A phenylalanine, flanked by a tyrosine and a nearby histidine in a loop, marked one edge of the binding site on this nucleotidyltransferase from Bacillota. The rest was mostly helical, with hydrophobic side chains bordered by acidic ones. The binder was an antibody Fv, and every structure and effect on binding described here was computed, with none tested by experiment.

The target sequence was: MTKKYIMFLEDILKCIDKIEEYTKGMDFEKFRNNQLVIDAVIRNLEVIGEASKYVPDEIRESYPSVPWKSMIGLRNILIHEYFGIDEEIVWEIVSSDLKKIKPVIEEIIRNS

The starting antibody, numbered sequentially along each chain, was: VH: EVQLQESGPSLVKPSQTLSLTCSVTGDSVSRGPWSWIRKFPGNKLEYMGYISKNGKTYYHPSLKSRISITRDTSKNQHYLQLSSVTTEDTATYYCANGLLMYWGEGTLVTVSA VL: DIVLTQSPATLSVTPGDSVSLSCRASQSVDVLFHWYQQKSHESPRLLIKYLAFLVSGIPSRFSGSGSGTDFTLSINSVETEDFGMYFCQQKYSPPVTFGGGTKLEIK

Predicted structure:
């Protein structure tokens, strides 16, 4: 296997870092009142979802604590025609889910 | 911390309108979608509908002619009205936020003559 | 309507056992799929959102997996606090629907 997937893992980490920067010092109340930050976060979550498609199945199976299929589906989670964007779900992903995922992505890169 | 509490009658006669109130604390009712769900005897859950932050509503198609979900931002409450009830509307009624992460305690409503 | 079929209807287990609860959708629901727990005399509690995202405060012994039509809730080493009803839900296509539930009970 070529190690092209490392670049996609690095793209995931770069997007997580950007999201952390954009939301620094925020709680949910500040977040949901800042449409520029919301839009920037959503854009980066979409990139995370796209990059996740290119992580090989072998790697995904070796690191099942990462919700790979859910990450790949992020665009559909975030932009649903009937229910719209829910700032609470975006915030939950940012404030909790990505914090759990980040160190595992770093570990994958280290072990590759 | 978001908390929700349902209130209203526990007994309603057939053909009447069921009216329930959900009181919200820890968040503004104007900021989120707010949902109503009911649980029938036998553990069947039905998503009844929601009201969005913009005031738009979605209703389950089977209820669309009988249901109304509204809100009052000054009281921080949202409401369910279900008209022309029958004994088949007997259920425990819950209010919840749009993610269904925070649920009220639920209130049993019995429809009986 | 998208029908969600949960199986088994009842699971009887001893604390410490690992279990899997199944939910099958009548058509694909992508990742727009959730799991709830409801203990006796309590309101439902969201456990897992969007296929496999674990809700904050839910123990890591819970996990979700599956694809499009076939979904599994796994509990690694069941604890006494885990007994109760489990429901699956889809939000892919209106109307929002729930499964019929699986009762997890002590053997």
């Amino acid at each position: 296997m070529t190690k092209k997937y490392i670049m996609f893992l690095e793209d995931i980490l770069k997007c997580i870092d950007k999201i952390e920067e954009y939301t620094k010092g925020m709680d949910f109340e500040k977040f949901r009142n800042n449409q520029l930050v919301i839009d920037a976060v959503i854009r980066n979550l979409e990139v995370i979802g796209e990059a996740s498609k290119y992580v090989p199945d072998e790697i995904r199976e070796s690191y099942p604590s990462v919700p790979w299929k859910s990450m790949i589906g992020l665009r559909n989670i975030l932009i649903h025609e009937y229910f719209g964007i829910d700032e609470e779900i975006v915030w939950e992903i940012v404030s909790s889910d990505l914090k759990k995922i980040k160190p595992v992505i770093e570990e994958i890169i280290r072990n590759s | 911390e978001v908390q929700l509490q349902e209130s209203g009658p526990s007994l309603v006669k057939p053909s009447q309108t069921l009216s329930l109130t959900c009181s919200v604390t820890g968040d503004s009712v104007s900021r989120g979608p707010w949902s109503w769900i009911r649980k029938f005897p036998g553990n069947k859950l039905e998503y009844m509908g929601y009201i969005s932050k913009n005031g738009k509503t979605y209703y389950h198609p089977s209820l669309k002619s009988r249901i109304s979900i509204t809100r009052d931002t000054s009281k921080n409450q949202h409401y369910l009205q279900l008209s022309s009830v029958t004994t088949e509307d007997t259920a425990t009624y819950y209010c919840a936020n749009g993610l269904l992460m925070y649920w009220g305690e639920g209130t049993l409503v019995t429809v009986s003559a | 309507d998208i029908v969600l079929t949960q199986s088994p209807a009842t699971l009887s287990v001893t604390p410490g056992d690992s279990v899997s609860l199944s939910c099958r959708a009548s058509q694909s629901v992508d990742v727009l799929f959730h799991w709830y727990q409801q203990k006796s005399h309590e309101s439902p509690r969201l456990l897992i959102k969007y296929l496999a995202f674990l809700v904050s405060g839910i123990p890591s012994r819970f996990s979700g997996s599956g694809s499009g039509t076939d979904f599994t809730l796994s509990i690694n080493s069941v604890e006494t606090e885990d007994f109760g009803m489990y429901f699956c839900q889809q939000k892919y296509s209106p109307p929002v629907t729930f499964g019929g539930g699986t009762k997890l009970e002590i053997k």

In the starting model, the target's aromatic loop (H80, Y82, F83) met light-chain CDR3 and heavy-chain Y50. Light-chain CDR1 and CDR2 lay against the helical surface around target S70 and I77, heavy-chain CDR3 reached target E88 and I89, and heavy-chain CDR1 formed salt bridges with target E29 and R32. Each variant was built on and compared with the reference, meaning the best design so far, initially this one.

Heavy-chain K53E+L99I with light-chain Y50K+Y92V was predicted to be severely damaging. No reliable pose emerged, so only the old contacts offered clues. Heavy-chain K53 had paired with target E87, which a glutamate would probably repel, and light-chain Y50 had rested on target I77 and I89, poor partners for a charge. The individual replacements could not be separated.

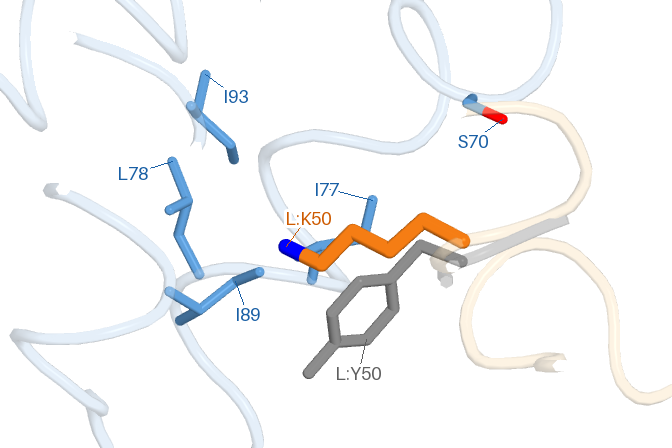
Light-chain Y50K, laid onto the earlier pose near target S70, I77 and I89, with the old side chain gray, the new one orange and target residues blue. Here and below, any dashes link polar atoms that lie close in one sampled model; the discussion ignores those that don't recur across predictions.

Heavy-chain N97E alone was predicted to destabilize the complex greatly. This CDR3 asparagine had hydrogen-bonded to target E88, and without it the model found no convincing pose. The likely cause was the exchange of a neutral hydrogen-bond donor for a longer, negative side chain facing another carboxylate.

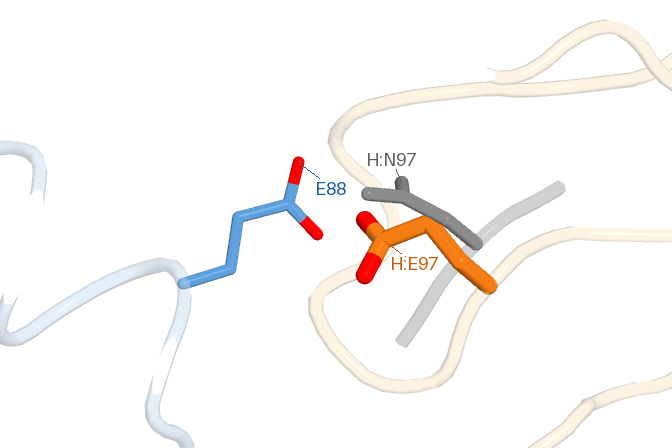
Heavy-chain N97E beside target E88.

With heavy-chain Y50G and light-chain V31D+L32R+Y50H, the modelled interface deteriorated sharply, and the pose was again uncertain. Heavy-chain Y50 had lain against target F83, while all the replaced light-chain residues had touched target I77. Removing a ring and surrounding an isoleucine with polar or charged groups plausibly cost much of the hydrophobic contact.

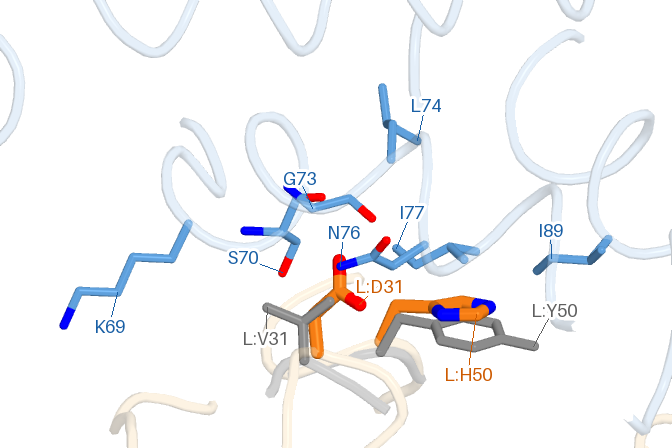
Light-chain Y50H and V31D, laid onto the earlier pose near target S70, G73 and I77.

Heavy-chain P33Y was predicted to stabilize the complex and became the reference. The CDR1 proline had only grazed target D86, whereas the tyrosine settled against target F83 and hydrogen-bonded to its backbone. Light-chain K91 also gained a backbone hydrogen bond to target H80, although heavy-chain L99 lost contact with target D86. Tyrosine seems suited to this spot because it offers both a ring for the phenylalanine and a hydroxyl for the loop backbone.

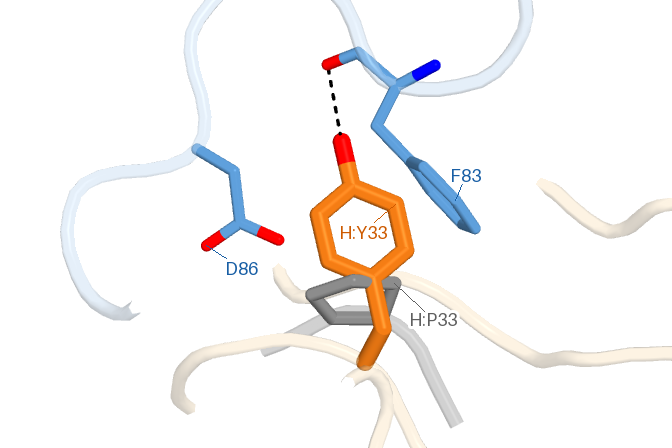
Heavy-chain P33Y with target F83 and D86.

Heavy-chain R31Y with light-chain L51P was expected to reduce affinity substantially. The tyrosine lay against target R32 and N33 but gave up the salt bridge to target E29. The proline lost the leucine's contact with target K69, and neighbouring light-chain A52 lost its backbone hydrogen bond to target S70. Proline may have distorted CDR2, though either replacement could have contributed.

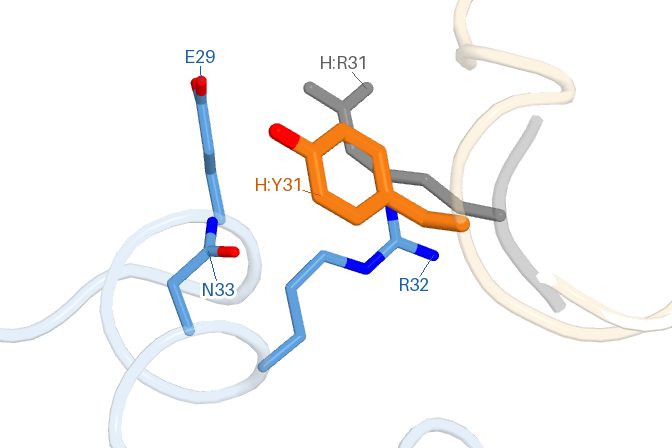
Heavy-chain R31Y with target E29, R32 and N33.

The modelled interface improved with heavy-chain M101R and light-chain V55M+Y92K+P94L, and all were carried forward. The arginine turned a nonpolar contact with target E92 into a salt bridge, while light-chain K49 lost its own bridge to that glutamate. Light-chain L94 lay on target Y82 as the proline had, and M55 and K92 made only glancing contacts. Elsewhere, light-chain F53 reached target M71 and the backbone of light-chain G66 bonded to target K69. No single replacement could be credited.

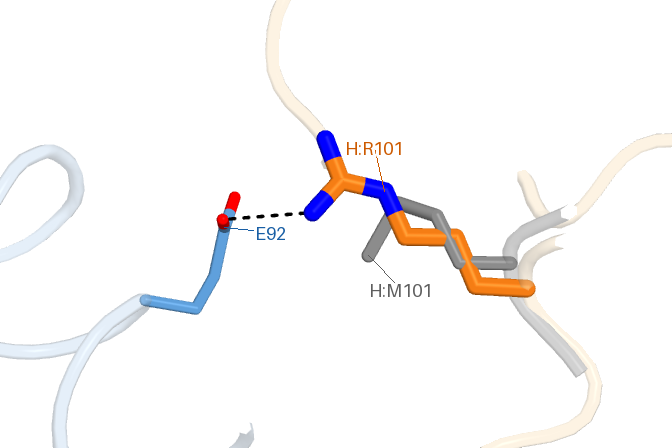
Heavy-chain M101R beside target E92.

Heavy-chain R101W with light-chain L54G was predicted to be tolerated, without displacing the reference. The tryptophan spread over target E88, I89 and E92, and light-chain K49 recovered the salt bridge to E92, perhaps compensating for the arginine. Light-chain position 54 bonded to target K100 through its backbone, which glycine could do as well.

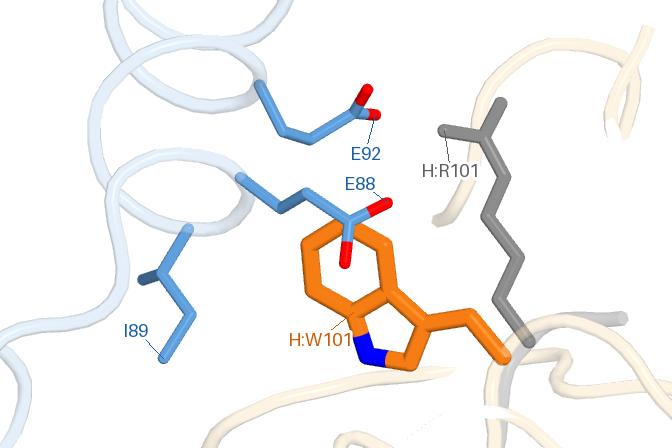
Heavy-chain R101W with target E88, I89 and E92.

Light-chain F53S was predicted to be highly damaging and left no dependable pose. The CDR2 phenylalanine had nestled among target P67, S70, M71, L74 and D97. A small polar serine would leave that partly hydrophobic hollow empty, which suggested that the ring was an anchor.

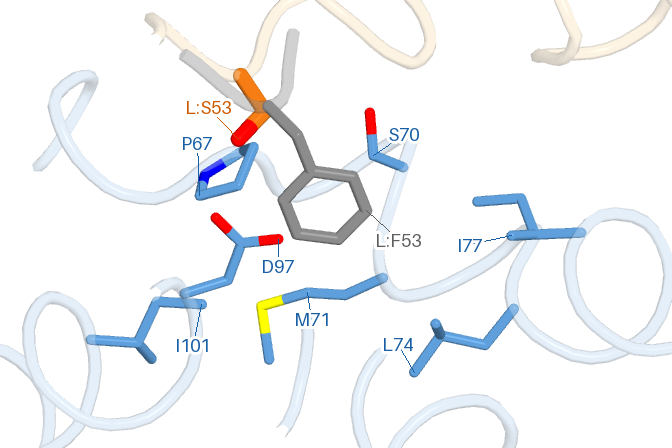
Light-chain F53S with target P67, S70, M71, L74 and D97.

Light-chain L51S+A52T+K92H+L94E was predicted to destabilize the complex markedly. S51 no longer reached target K69, and T52 hydrogen-bonded to target S70 but lacked the alanine's contact with target P67. Light-chain F53, though unchanged, slipped away from target M71 and L74. In CDR3, E94 stayed on target Y82 and H92 remained marginal, so the contacts pointed more toward a poorly seated CDR2.

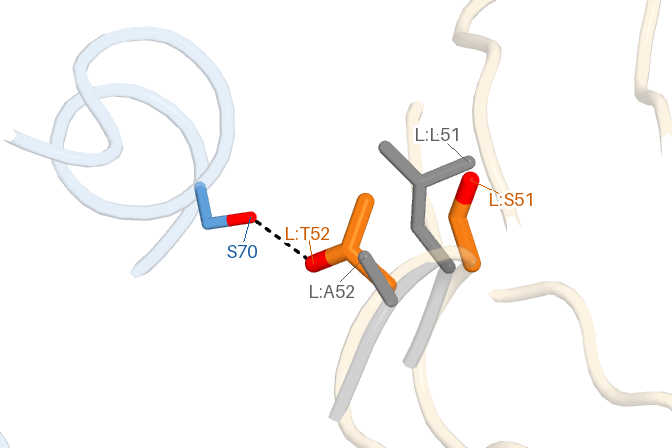
Light-chain A52T and L51S near target S70, with the old binder laid onto the new pose.

Heavy-chain Y102H with light-chain K91Q was expected to enhance affinity, and the pair entered the reference. The histidine hydrogen-bonded to target E88, which the tyrosine had only brushed. The glutamine kept the backbone hydrogen bond to target H80 and rested against that residue instead of F83. A new polar partner for the glutamate and one less charge beside the aromatic loop were both plausible benefits.

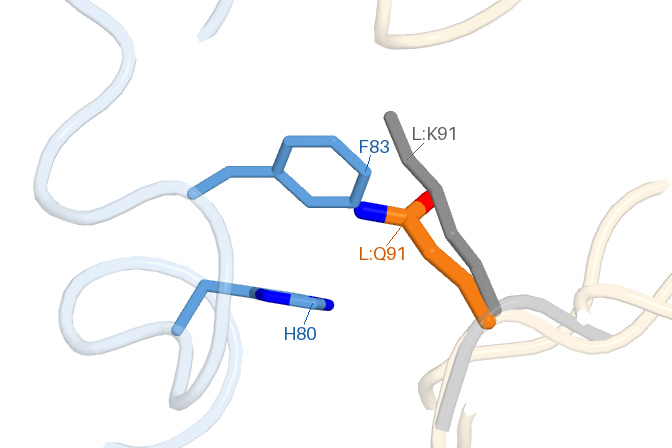
Light-chain K91Q with target H80 and F83.

Heavy-chain L99R+H102R with light-chain L51Q+Q91M made the modelled interface deteriorate severely. There were new polar contacts: heavy-chain R99 bonded to the backbone of target G84, heavy-chain R102 formed a salt bridge with target E88, and light-chain Q51 bonded to target S70. Light-chain M91 shifted toward target F83. However, the leucines' contacts with target I89 and K69 vanished, as did the hydrogen bonds from light-chain L54 and S56 to target K100, E92 and S96. The gains apparently did not repay these losses.

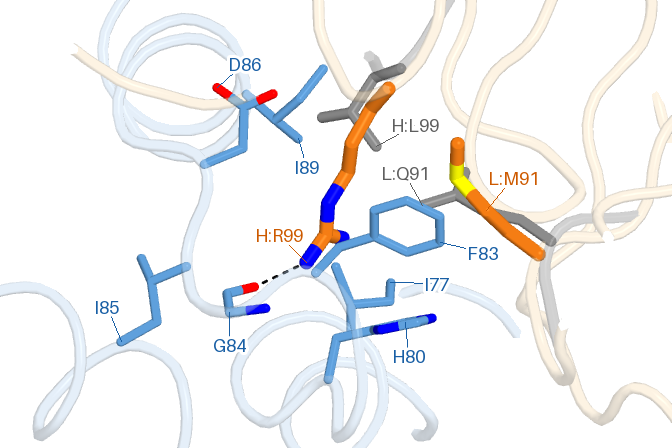
Heavy-chain L99R and light-chain Q91M with target H80, F83, G84, D86 and I89.

Heavy-chain R31K+R101M left predicted affinity essentially unchanged, and the reference stood. The lysine lost the salt bridge to target E29 while staying near the like charge of target R32. The methionine merely touched target E88, where the arginine had by now bridged to both E88 and E92. These salt bridges therefore seemed less important than they looked.

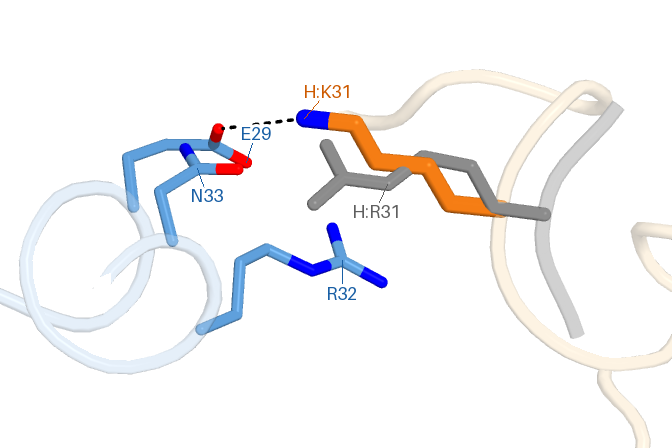
Heavy-chain R31K with target E29, R32 and N33.

Light-chain Y50V+K92Y was expected to reduce affinity considerably. Valine preserved the backbone hydrogen bond to target S70 and the contact with target I77, but no longer reached I89. Light-chain A52 also lost target P67. Since position 92 barely engaged the target and had held tyrosine at the start, the shortened side chain at 50 was the likelier cause.

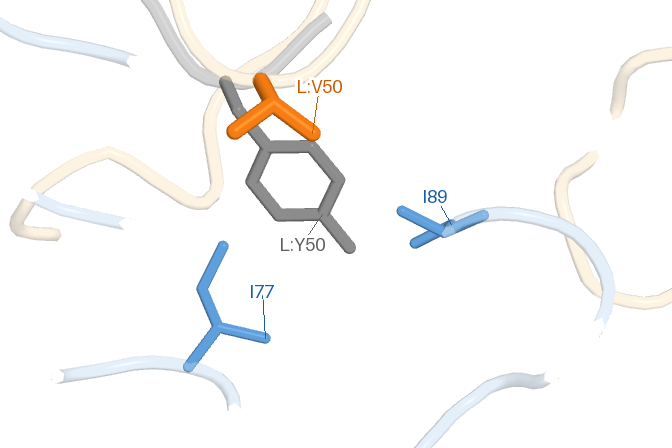
Light-chain Y50V with target I77 and I89.

Light-chain L32R was predicted to destabilize the complex. The CDR1 leucine had sat on target I77, whereas the arginine lay against N76 instead. Heavy-chain Y50 regained a hydrogen bond to the backbone of target Y82, but this apparently did not offset the lost hydrophobic cover on the isoleucine.

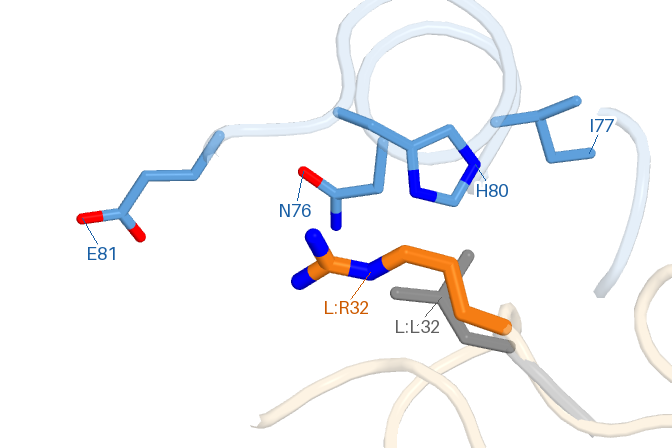
Light-chain L32R with target N76, I77 and H80.

The modelled interface also deteriorated with light-chain F53V+S93H. Valine still touched target P67 and D97 but lost the ring's contacts with S70, L74 and I77, while position 93 only skimmed target Y82 before and after. The penalty was milder than with serine at 53, consistent with a hydrophobic side chain partly filling the hollow.

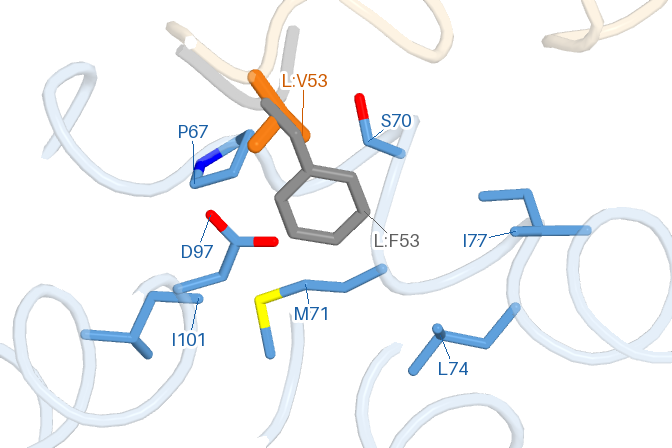
Light-chain F53V with target P67, S70, L74, I77 and D97.

Light-chain Y50L+L51A+S56G+L94M was predicted to be very damaging. Like valine, leucine at 50 kept target I77 but missed I89. A51 lost target K69, G56 lacked the serine's hydrogen bonds to target E92 and S96, and light-chain A52 came away from target P67 and S70. M94 added contact with target F83, seemingly too little to make up for a loosened CDR2.

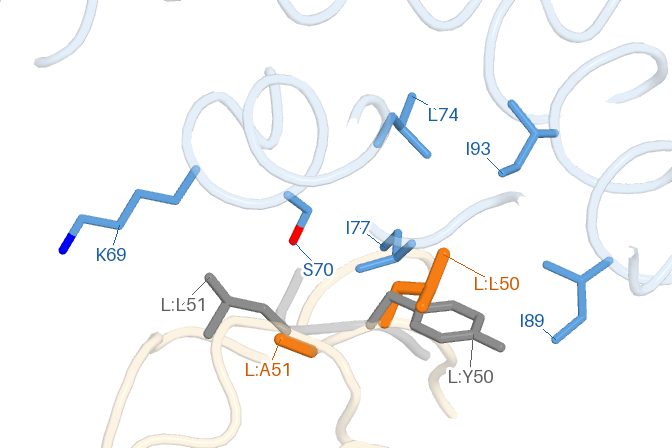
Light-chain Y50L and L51A with target K69, S70, I77 and I89.

Light-chain Y50K, this time alone, was predicted to destabilize the complex profoundly, and no trustworthy pose was found. The tyrosine had spanned target I77 and I89, where a flexible, charged lysine would probably fit poorly. Together with the histidine, valine and leucine variants, this suggested a need for a large ring at that position.

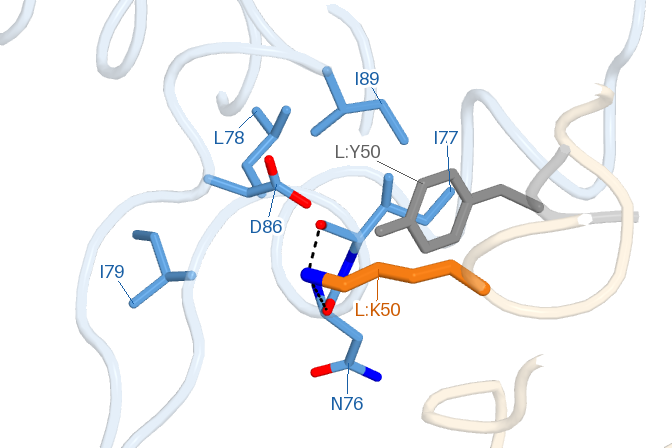
Light-chain Y50K with target N76, I77, D86 and I89.

The best design combined heavy-chain P33Y+M101R+Y102H with light-chain V55M+K91Q+Y92K+P94L. Its interface was modelled with confidence, and it was predicted to be far more advantageous than the starting one.

Its sequences were: VH: EVQLQESGPSLVKPSQTLSLTCSVTGDSVSRGYWSWIRKFPGNKLEYMGYISKNGKTYYHPSLKSRISITRDTSKNQHYLQLSSVTTEDTATYYCANGLLRHWGEGTLVTVSA VL: DIVLTQSPATLSVTPGDSVSLSCRASQSVDVLFHWYQQKSHESPRLLIKYLAFLMSGIPSRFSGSGSGTDFTLSINSVETEDFGMYFCQQQKSLPVTFGGGTKLEIK

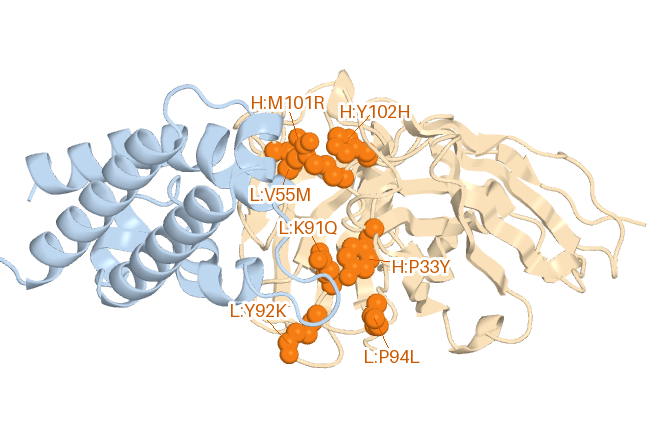
The final complex, with the target pale blue, the binder pale orange and side chains that differ from the start as orange spheres.

On this target, the predictions favored hydrophobic and aromatic cover at three places. Light-chain Y50 spanned target I77 and I89, supported by light-chain L32 on I77. Light-chain F53 filled the hollow by target P67 and L74. Heavy-chain Y33 lay on target F83 and bonded to the loop backbone, at Y82 in the final model. Leucines at light-chain 51 and heavy-chain 99 also looked worth keeping, although neither was replaced alone.

Around that core, the models favored hydrogen-bond donors for target E88, namely heavy-chain N97 and perhaps H102, and a light-chain CDR2 seated to bond with target S70, E92, S96 and K100. Heavy-chain 101 appeared permissive, accepting arginine, methionine or tryptophan. The predictions argued against an acid facing target E88, charges over target I77 and I89, smaller side chains at light-chain 50 and 53, and trading hydrophobic contact for extra polar bonds.